# Interface substitutions in a minibinder against a Deinococcus DUF664 protein

The starting design is a 72-residue, three-helix minibinder that lays its second helix across a DUF664 domain-containing protein from Deinococcus.

Target sequence: MKGAPMSIKAFLLQQFETEHQAFVQALKGIPEEQFSRASPCGGHSAAWMALHILDWTRLYLPEEQGGGPKATYAYLGWENEPWTQALKGEAAMSEATSQETILAALEAALAQAREGYARIPEQGFAPEYQIQTPFGERVLSDSLARQLRHIAYHRGQAVLLQRQL

Starting binder sequence: MKSARERRAEARLDRLYRALLRSSPNGKLSPRDRRELRFAVLFALEMISEPADDPAAERRFDEMVDRYLARR

Modelled complex:
């Protein structure tokens, strides 16, 4: 008997929920006194990882779903470059912001993203539906898949950092 | 140490940013230009996060930047 196949939207949202929960839990496992410190191998801090994923999460959402011009983007990956400084808002968080504040903001951004994606109709996740930008068309399902890989990458770094403490 | 790919992406973003500043009143980006700059940064970050160089993707990014600047 043929059942309804899991849709692309349902699959991606299931993966989104799973990966985001795992990422947040990995970050919560890092002690407050170590949260903003560089990793033992000289990599980024857990605070940076949280802020980085927060900013990418907001950037991926269409404006009507909670991203857009009011968001600040201090940690996209080029923090000291002039174009990043032009993107920072007045109230941008930093790695010096408390662990509690950073994690609360990350959890809020992830919840907002999940809700925003859930409101997008199934057809919005099809390969033929494109989001128009000044730089061309984006396919939402592809962007979300890239975001999932990116979150998993930094979750791995957070887990490694925790094990090295 | 930055890779050659990362250095190229930075040069492209710098080119875009400077062009936007030259056309901006008071040397500040408009809200629209700030929004579009962050999309350009997103495309650049996605491009350099791939396992290997993709010259076709780099050319497409350059073309998108050129189209954006021409349409302003």
């Amino acid at each position: 008997m043929k059942g309804a196949p899991m849709s692309i939207k349902a699959f991606l949202l299931q993966q989104f929920e799973t990966e985001h929960q795992a990422f947040v839990q990995a970050l919560k496992g890092i002690p407050e006194e170590q949260f903003s410190r560089a990793s033992p191998c000289g990599g980024h801090s857990a605070a940076w990882m949280a802020l980085h994923i927060l900013d990418w999460t907001r950037l991926y959402l269409p404006e009507e779903q909670g991203g857009g011009p009011k968001a600040t983007y201090a940690y996209l990956g080029w923090e000291n470059e002039p174009w990043t400084q032009a993107l920072k808002g007045e109230a941008a968080m930093s790695e010096a912001t408390s662990q509690e504040t950073i994690l609360a903001a990350l959890e809020a951004a992830l919840a907002q993203a999940r809700e925003g994606y859930a409101r997008i109709p199934e057809q919005g996740f099809a390969p033929e539906y494109q989001i128009q930008t000044p730089f061309g068309e984006r396919v939402l399902s592809d962007s979300l898949a890239r975001q999932l890989r990116h979150i998993a990458y930094h979750r791995g770094q957070a887990v490694l950092l925790q094990r090295q403490l | 140490m930055k890779s050659a790919r990362e250095r190229r992406a930075e040069a492209r973003l710098d080119r875009l940013y400077r062009a936007l500043l030259r056309s901006s009143p008071n040397g500040k980006l408009s809200p629209r230009d700030r929004r579009e700059l962050r999309f350009a940064v997103l495309f650049a970050l996605e491009m350099i996060s791939e396992p290997a160089d993709d010259p076709a993707a780099e050319r497409r990014f350059d073309e998108m930047v050129d189209r954006y600047l021409a349409r302003r």

Binder helix 1 rests against target Trp78 and Trp83. Helix 2 runs from target Leu87 past Leu59 and Trp56 to Arg146, and helix 3 covers target Phe135. All structures and outcomes here come from comparing computed predictions, not from measurement. Each trial modifies the best design so far, called the parent sequence. Substitutions are always in the binder, and target residues are identified as such.

## Helix 1 and the helix 2 face

Trial 1 makes Glu10→Ala. The glutamate hydrogen-bonds to target Trp78, touches target Trp83 and lies near target Glu81. The modeled complex suggests tighter binding, and the substitution is kept. Ala10 still touches target Trp78, which Lys2 now also reaches. Relief of repulsion between the two glutamates is a likely reason.

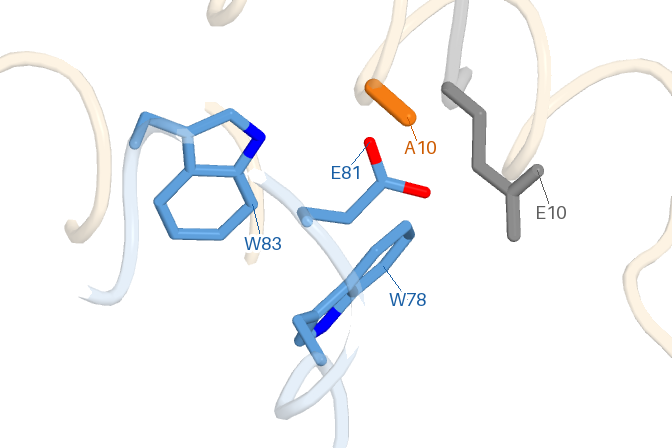
Glu10→Ala, with the old side chain gray, the new one orange, and target Trp78, Glu81 and Trp83 blue. In every panel, a dashed line is a polar contact in that particular model; some don't hold up in repeat predictions, and the text doesn't count them.

Trial 2 evaluates Leu13→Ala + Arg34→His. Leu13 touches target Trp83, while Arg34, on helix 2, hydrogen-bonds to the backbone of target Pro69, Ala86 and Leu87. The result is a looser predicted binder than the parent sequence. The binder shifts, and His34 keeps only the bond to target Ala86. Its shorter reach may be responsible, though Ala13 could contribute.

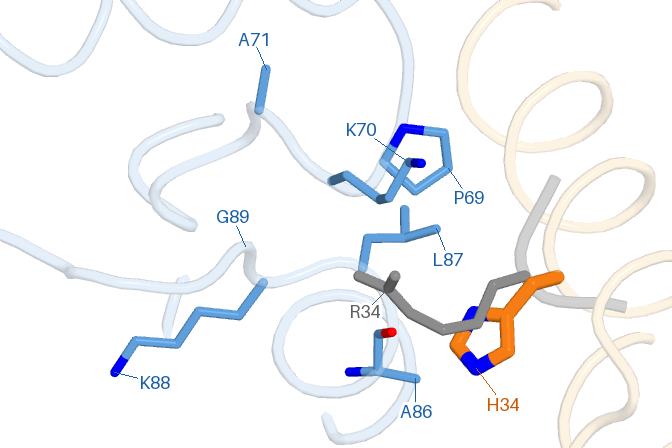
Arg34→His near target Pro69, Ala86 and Leu87.

Trial 3 makes Phe39→Leu + Ser49→Trp on helix 2. Phe39 lies against target Thr133 and Phe135, and Ser49 only grazes target Arg146. The model expects binding to rise, and both are carried forward. Leu39 retains target Phe135, while Trp49 reaches target Trp56, His150 and Tyr153. Covering this aromatic patch plausibly helps, but neither substitution is tested alone.

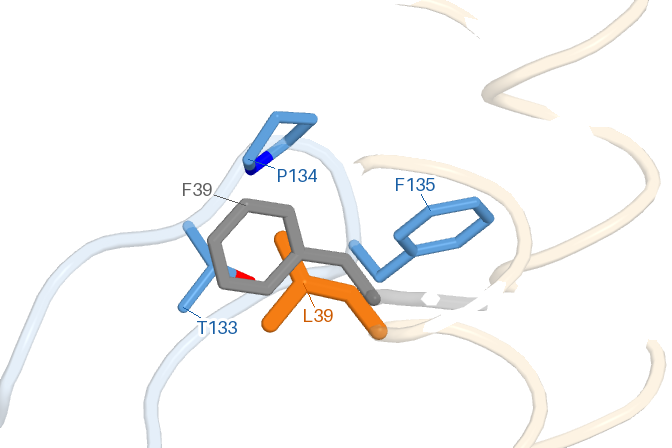
Phe39→Leu beside target Thr133, Pro134 and Phe135.

Trial 4 makes Leu13→Met + Leu42→Trp. Leu13 contacts target Trp78 and Trp83, and Leu42, midway along helix 2, contacts target Leu59, Tyr60 and Arg138. The modeled complex suggests that the pair loosens binding. Met13 loses target Trp78 and Trp42 loses target Leu59, perhaps because the rigid indole fits poorly in the leucine's space.

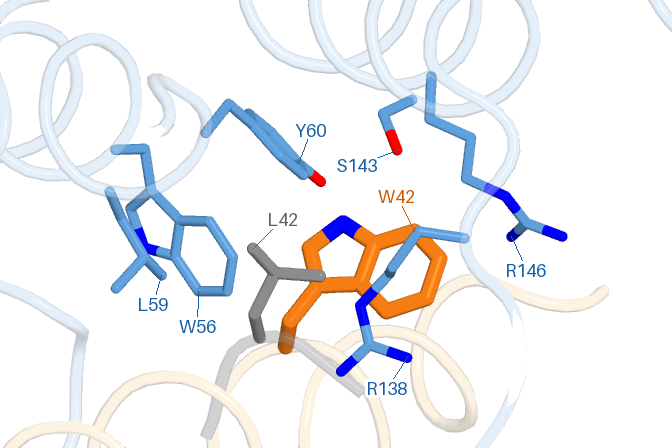
Leu42→Trp among target Trp56, Leu59, Tyr60 and Arg138.

## The charged residues of helix 2

Trial 5 evaluates Arg35→Met + Arg38→Glu. Arg35 forms a salt bridge with target Glu63, and Arg38 hydrogen-bonds to the backbone of target Leu59, Leu61 and Gly67. Predicted binding is far looser, and the binder cannot be placed reliably. Methionine cannot form a salt bridge, nor can glutamate donate hydrogen bonds to carbonyls, so either change could be responsible.

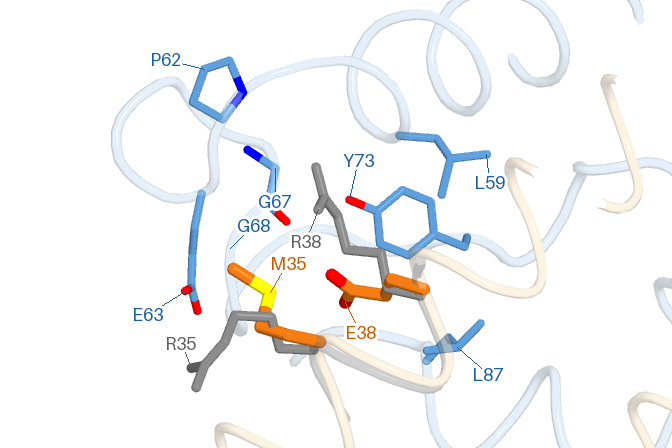
Arg35→Met + Arg38→Glu overlaid on the parent pose, near target Leu59, Glu63 and Gly67.

Trial 6 makes Arg38→Gln + Leu39→Val, replacing the same backbone-binding arginine and the leucine on target Phe135. The model expects binding to fall. In a shifted pose, Gln38 bonds instead to the backbone of target Pro69 and Ala71, and Val39 merely brushes target Pro134. Both side chains may be too short to preserve the earlier arrangement.

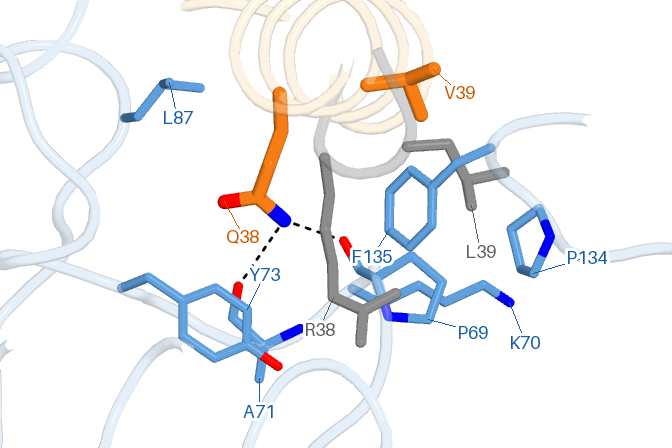
Arg38→Gln + Leu39→Val with target Pro69, Ala71, Pro134 and Phe135.

Trial 7 makes Arg18→Pro + Glu46→Asp. Arg18, on helix 1, scarcely reaches target Pro82, while Glu46 pairs with target Arg138 and hydrogen-bonds to target Ser143. The modeled complex points to weaker binding. Asp46 bonds to target Tyr60 and Arg146 instead, and Pro18 has no stable partner. Proline may disturb its helix, or the shorter acid may be less well placed.

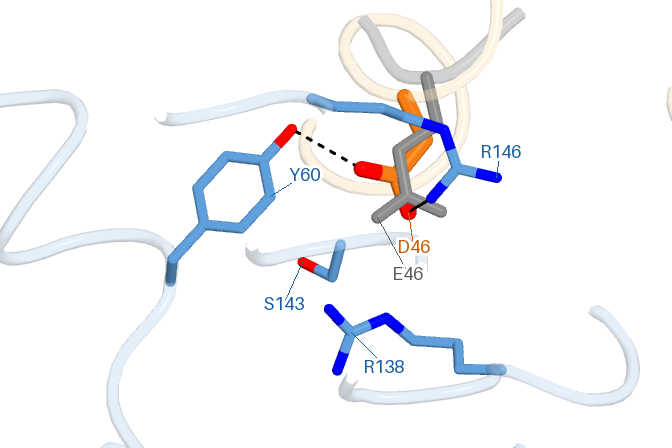
Glu46→Asp among target Tyr60, Arg138, Ser143 and Arg146.

## The hydrophobic surfaces at target Trp78, Leu59 and Phe135

Trial 8 evaluates Glu6→Trp + Met64→Trp. The backbone of Glu6 hydrogen-bonds to target Trp78, and Met64, on helix 3, touches target Phe135. The variant is predicted to bind more loosely. Trp6 lies on target Gly77 and Trp78, and Trp64 on target Pro134 and Phe135. However, the hydrogen bond disappears and Leu16 and Ala40 leave target Phe135, suggesting that added bulk displaces existing contacts.

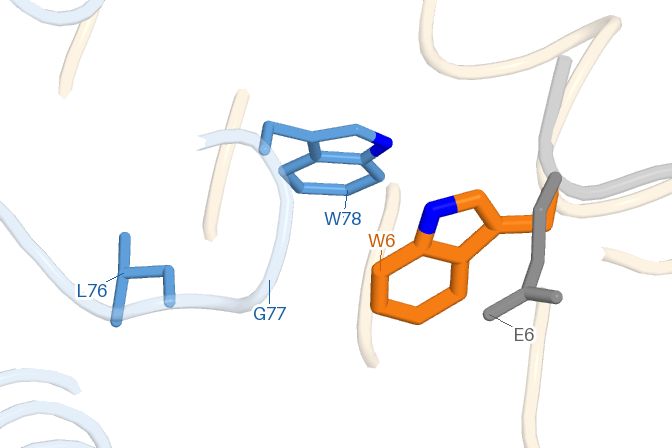
Glu6→Trp beside target Leu76, Gly77 and Trp78.

Trial 9 makes Leu42→Trp alone, at the contact with target Leu59, Tyr60 and Arg138. Binding is expected to fall. Trp42 touches target Leu59 and Pro69, and Arg35 loses its salt bridge. Tryptophan is thus unfavorable by itself here, probably because it is too large.

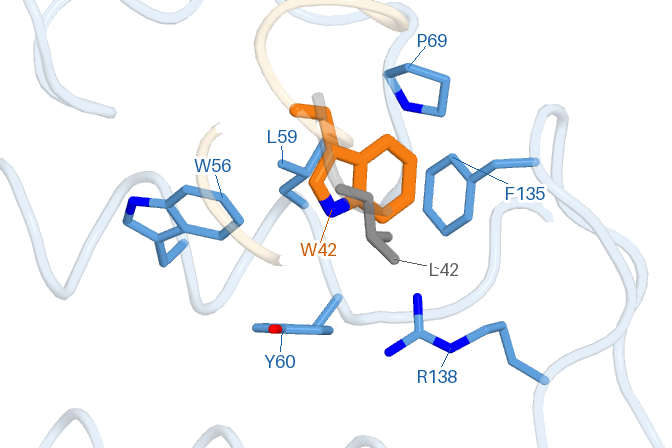
Leu42→Trp near target Leu59, Tyr60, Pro69 and Arg138.

Trial 10 makes Ala40→Leu, where helix 2 meets target Phe135. The modeled complex suggests looser binding than for the parent sequence. Leu40 keeps that contact, but Leu16 loses it, and Arg38 loses its bond to target Gly67. The larger side chain may crowd its neighbors.

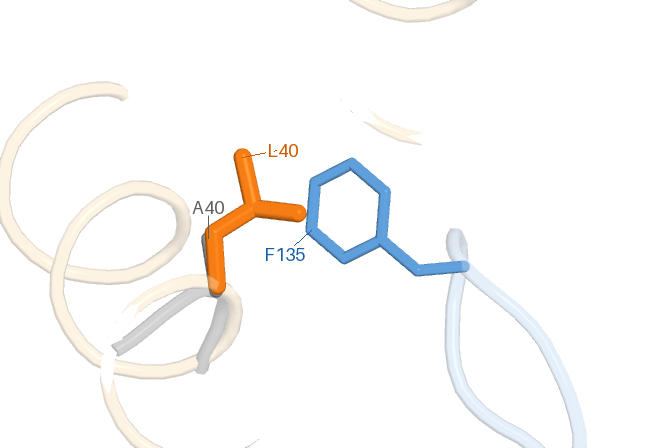
Ala40→Leu against target Phe135.

## Helix 2 along target Pro69 and Leu87

Trial 11 evaluates Arg34→Gln + Leu45→Ile. Arg34 bonds to the backbone of target Pro69, Ala86 and Leu87, and Leu45 touches target Trp56 and Trp78. The result is a far looser predicted binder, with no dependable pose. Glutamine may fail to replace the arginine's bonds, and β-branched isoleucine may suit the helix less well.

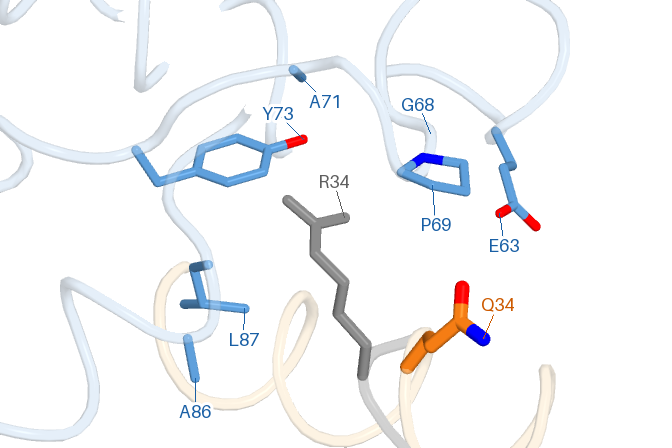
Arg34→Gln overlaid on the parent pose, near target Pro69, Ala86 and Leu87.

Trial 12 makes Arg38→Tyr + Leu42→Asp. Both original residues touch target Leu59, and the arginine also bonds to the target backbone. The model expects binding to fall sharply. The binder moves, leaving Tyr38 against target Pro69 and Leu87 without hydrogen bonds, and Asp42 against only target Leu59. Lost bonds and a charge on a nonpolar surface are both plausible costs.

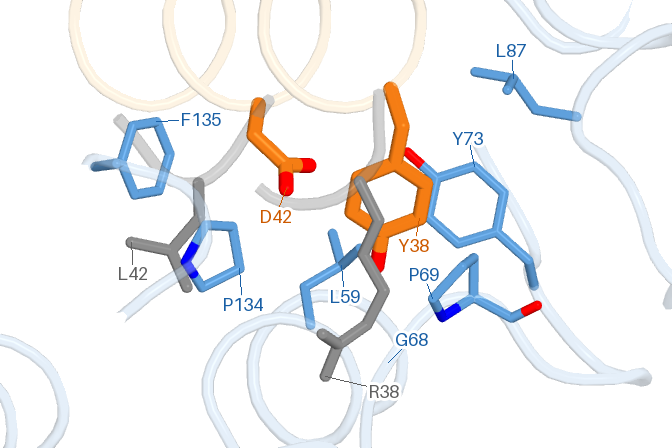
Arg38→Tyr + Leu42→Asp with target Leu59, Pro69 and Leu87.

Trial 13 makes Leu37→Pro + Met64→Ile, at contacts with target Leu87 and Phe135, respectively. The modeled complex suggests much weaker binding. The pose changes, and neither new residue engages the target consistently. Proline probably distorts helix 2, although its effect is not separated from that of Ile64.

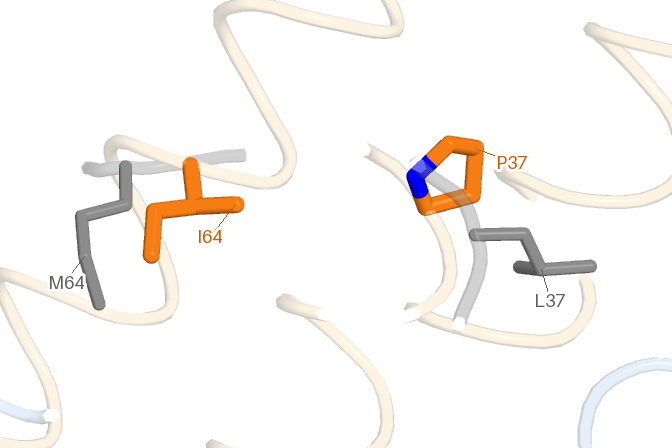
Leu37→Pro + Met64→Ile, with the parent binder overlaid on the new pose.

Trial 14 evaluates Arg34→Ala, removing the side chain that bonds to target Pro69, Ala86 and Leu87. Predicted binding is far looser, and the binder's position becomes uncertain. This single substitution shows that Arg34 matters to the prediction, probably as a long hydrogen-bond donor that alanine, histidine and glutamine cannot match.

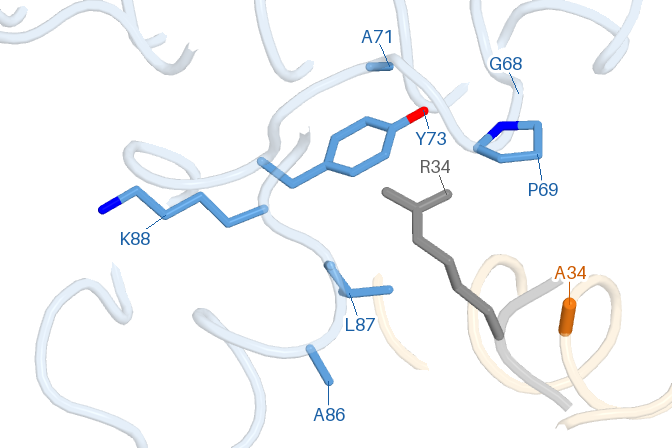
Arg34→Ala overlaid on the parent pose, near target Pro69, Ala86 and Leu87.

## Target Trp78, Trp83 and the adjoining surface

Trial 15 makes Leu13→Met + Val41→Tyr. Leu13 touches target Trp78 and Trp83, while Val41, on helix 2, touches only the latter. The model expects binding to rise greatly, and both enter the parent sequence. In a shifted pose, Met13 keeps both tryptophans. Tyr41 contacts target Leu76, Trp78, Trp83, Thr84 and Leu87 and hydrogen-bonds to the backbone of target Gly77. It appears to fill a pocket that valine leaves open, though it is never tested without Met13.

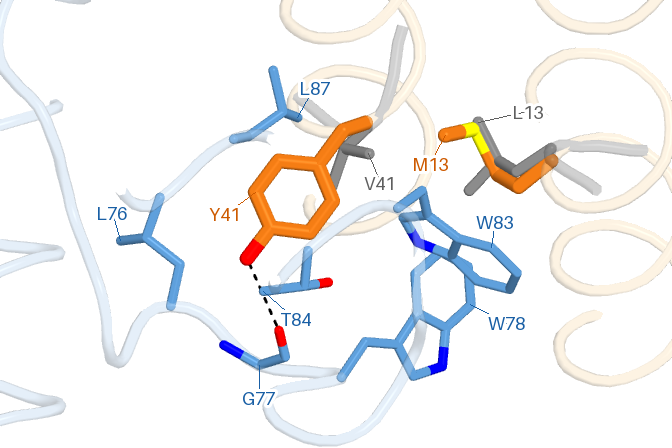
Leu13→Met + Val41→Tyr near target Gly77, Trp78, Trp83 and Leu87, with the earlier binder overlaid on the new pose.

Trial 16 makes Arg38→Asp + Leu42→Trp. Arg38 now bonds to the backbone of target Pro69, and Leu42 touches target Leu59, Pro69 and Phe135. The modeled complex suggests far looser binding. Asp38 bonds to target Tyr75 instead, and Trp42 meets target Asp55 and Leu59. Losing the arginine may compound the cost already seen for Trp42.

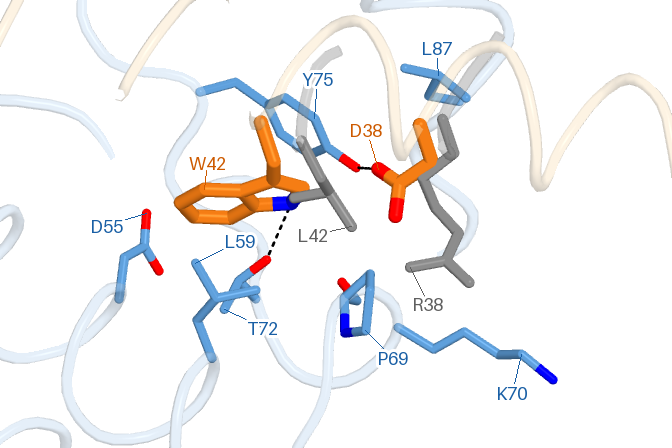
Arg38→Asp + Leu42→Trp with target Asp55, Leu59, Pro69 and Tyr75.

Trial 17 evaluates Ala10→Trp + Leu45→Phe. Ala10 lies against target Trp78 and Trp83, and Leu45 spans target Trp56, Leu76, Gly77 and Trp78. The result is a much weaker predicted binder. Trp10 adds a hydrogen bond to target Glu81, but the binder moves and Phe45 retains only target Trp56. Either ring may be too bulky for its site.

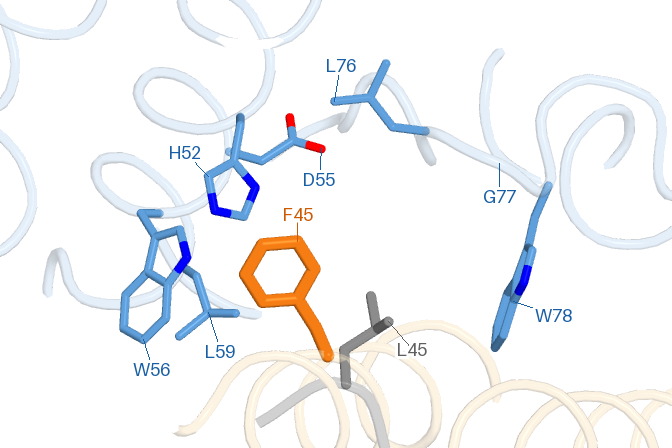
Leu45→Phe among target Trp56, Leu76, Gly77 and Trp78.

Trial 18 makes Glu6→Arg + Ala10→Phe. Glu6 hydrogen-bonds to target Trp78, which Ala10 also touches. Binding is expected to fall steeply. The pose shifts, and Arg6 touches that tryptophan without bonding to it. Phe10 contacts target Trp78, Glu81 and Trp83, while Ala9 and Met13 lose target Trp78. Bulk at position 10 may again prevent close packing, and the lost bond may add to the cost.

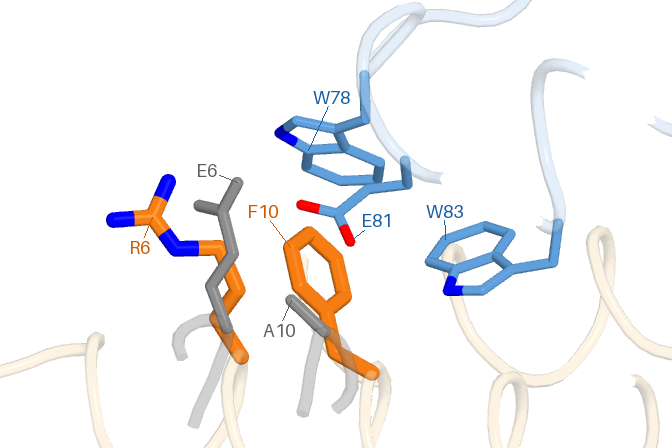
Glu6→Arg + Ala10→Phe beside target Trp78, Glu81 and Trp83.

Trial 19 makes Ala9→Val, another helix 1 contact with target Trp78. The modeled complex suggests far looser binding. Val9 keeps the contact, but Met13 loses it, Tyr41 loses target Thr84, and Glu50 no longer packs against target Arg146. The branched side chain may nudge the helix, though these modest changes do not fully explain so large an effect.

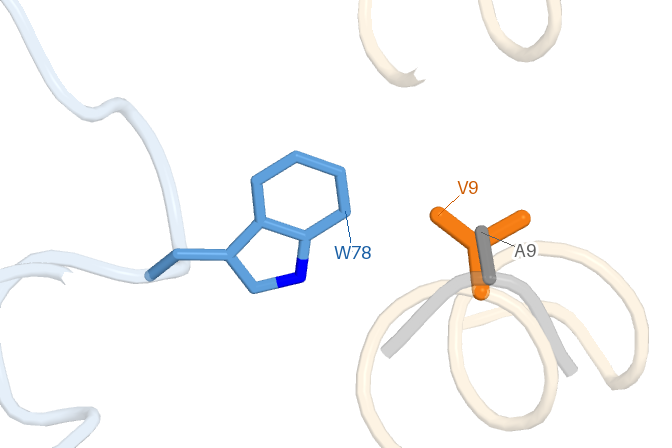
Ala9→Val beside target Trp78, with the parent binder overlaid on the new pose.

## The whole interface

The best design comes from trial 15 and carries Glu10→Ala + Leu13→Met + Phe39→Leu + Val41→Tyr + Ser49→Trp. It is predicted to bind far better than the starting design, with a confidently modeled interface.

Final binder sequence: MKSARERRAAARMDRLYRALLRSSPNGKLSPRDRRELRLAYLFALEMIWEPADDPAAERRFDEMVDRYLARR

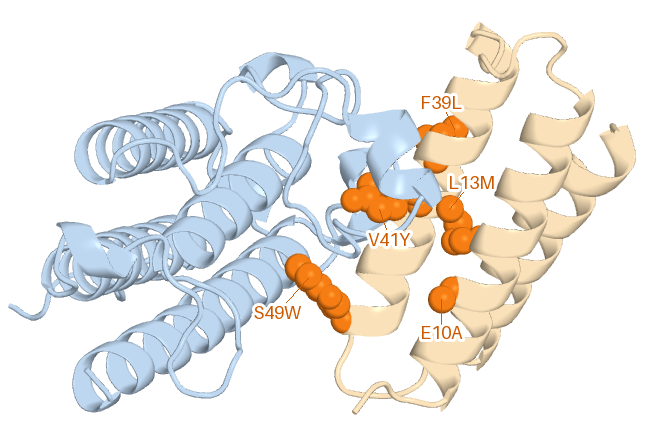
The final complex, with the target pale blue, the binder pale orange and side chains that differ from the start as orange spheres.

The predictions favor a binder that closely surrounds target Trp78 and Trp83. Helix 1 does so with small alanines at positions 9 and 10, flanked by hydrogen-bonding Glu6 and flexible Met13, while helix 2 supplies Tyr41 for both packing and a backbone hydrogen bond. Along helix 2, they also favor arginines at 34 and 38 to bond to the target backbone, leucines at 37, 42 and 45 for nonpolar packing, Glu46 facing target Arg138 and Arg146, and Trp49 against target His52, Trp56 and His150. Only positions 9, 10, 34, 40 and 42 are tested singly, so the other preferences rest on paired substitutions and modeled contacts.

The predictions disfavor added bulk at 9, 40 and 42, an acid at 10 beside target Glu81, and removal of Arg34. Paired trials also argue against replacing Arg38, placing large rings at 10 or 45, and putting proline in a helix. Large aromatic side chains appear useful where the target leaves room for them, as at binder positions 41 and 49.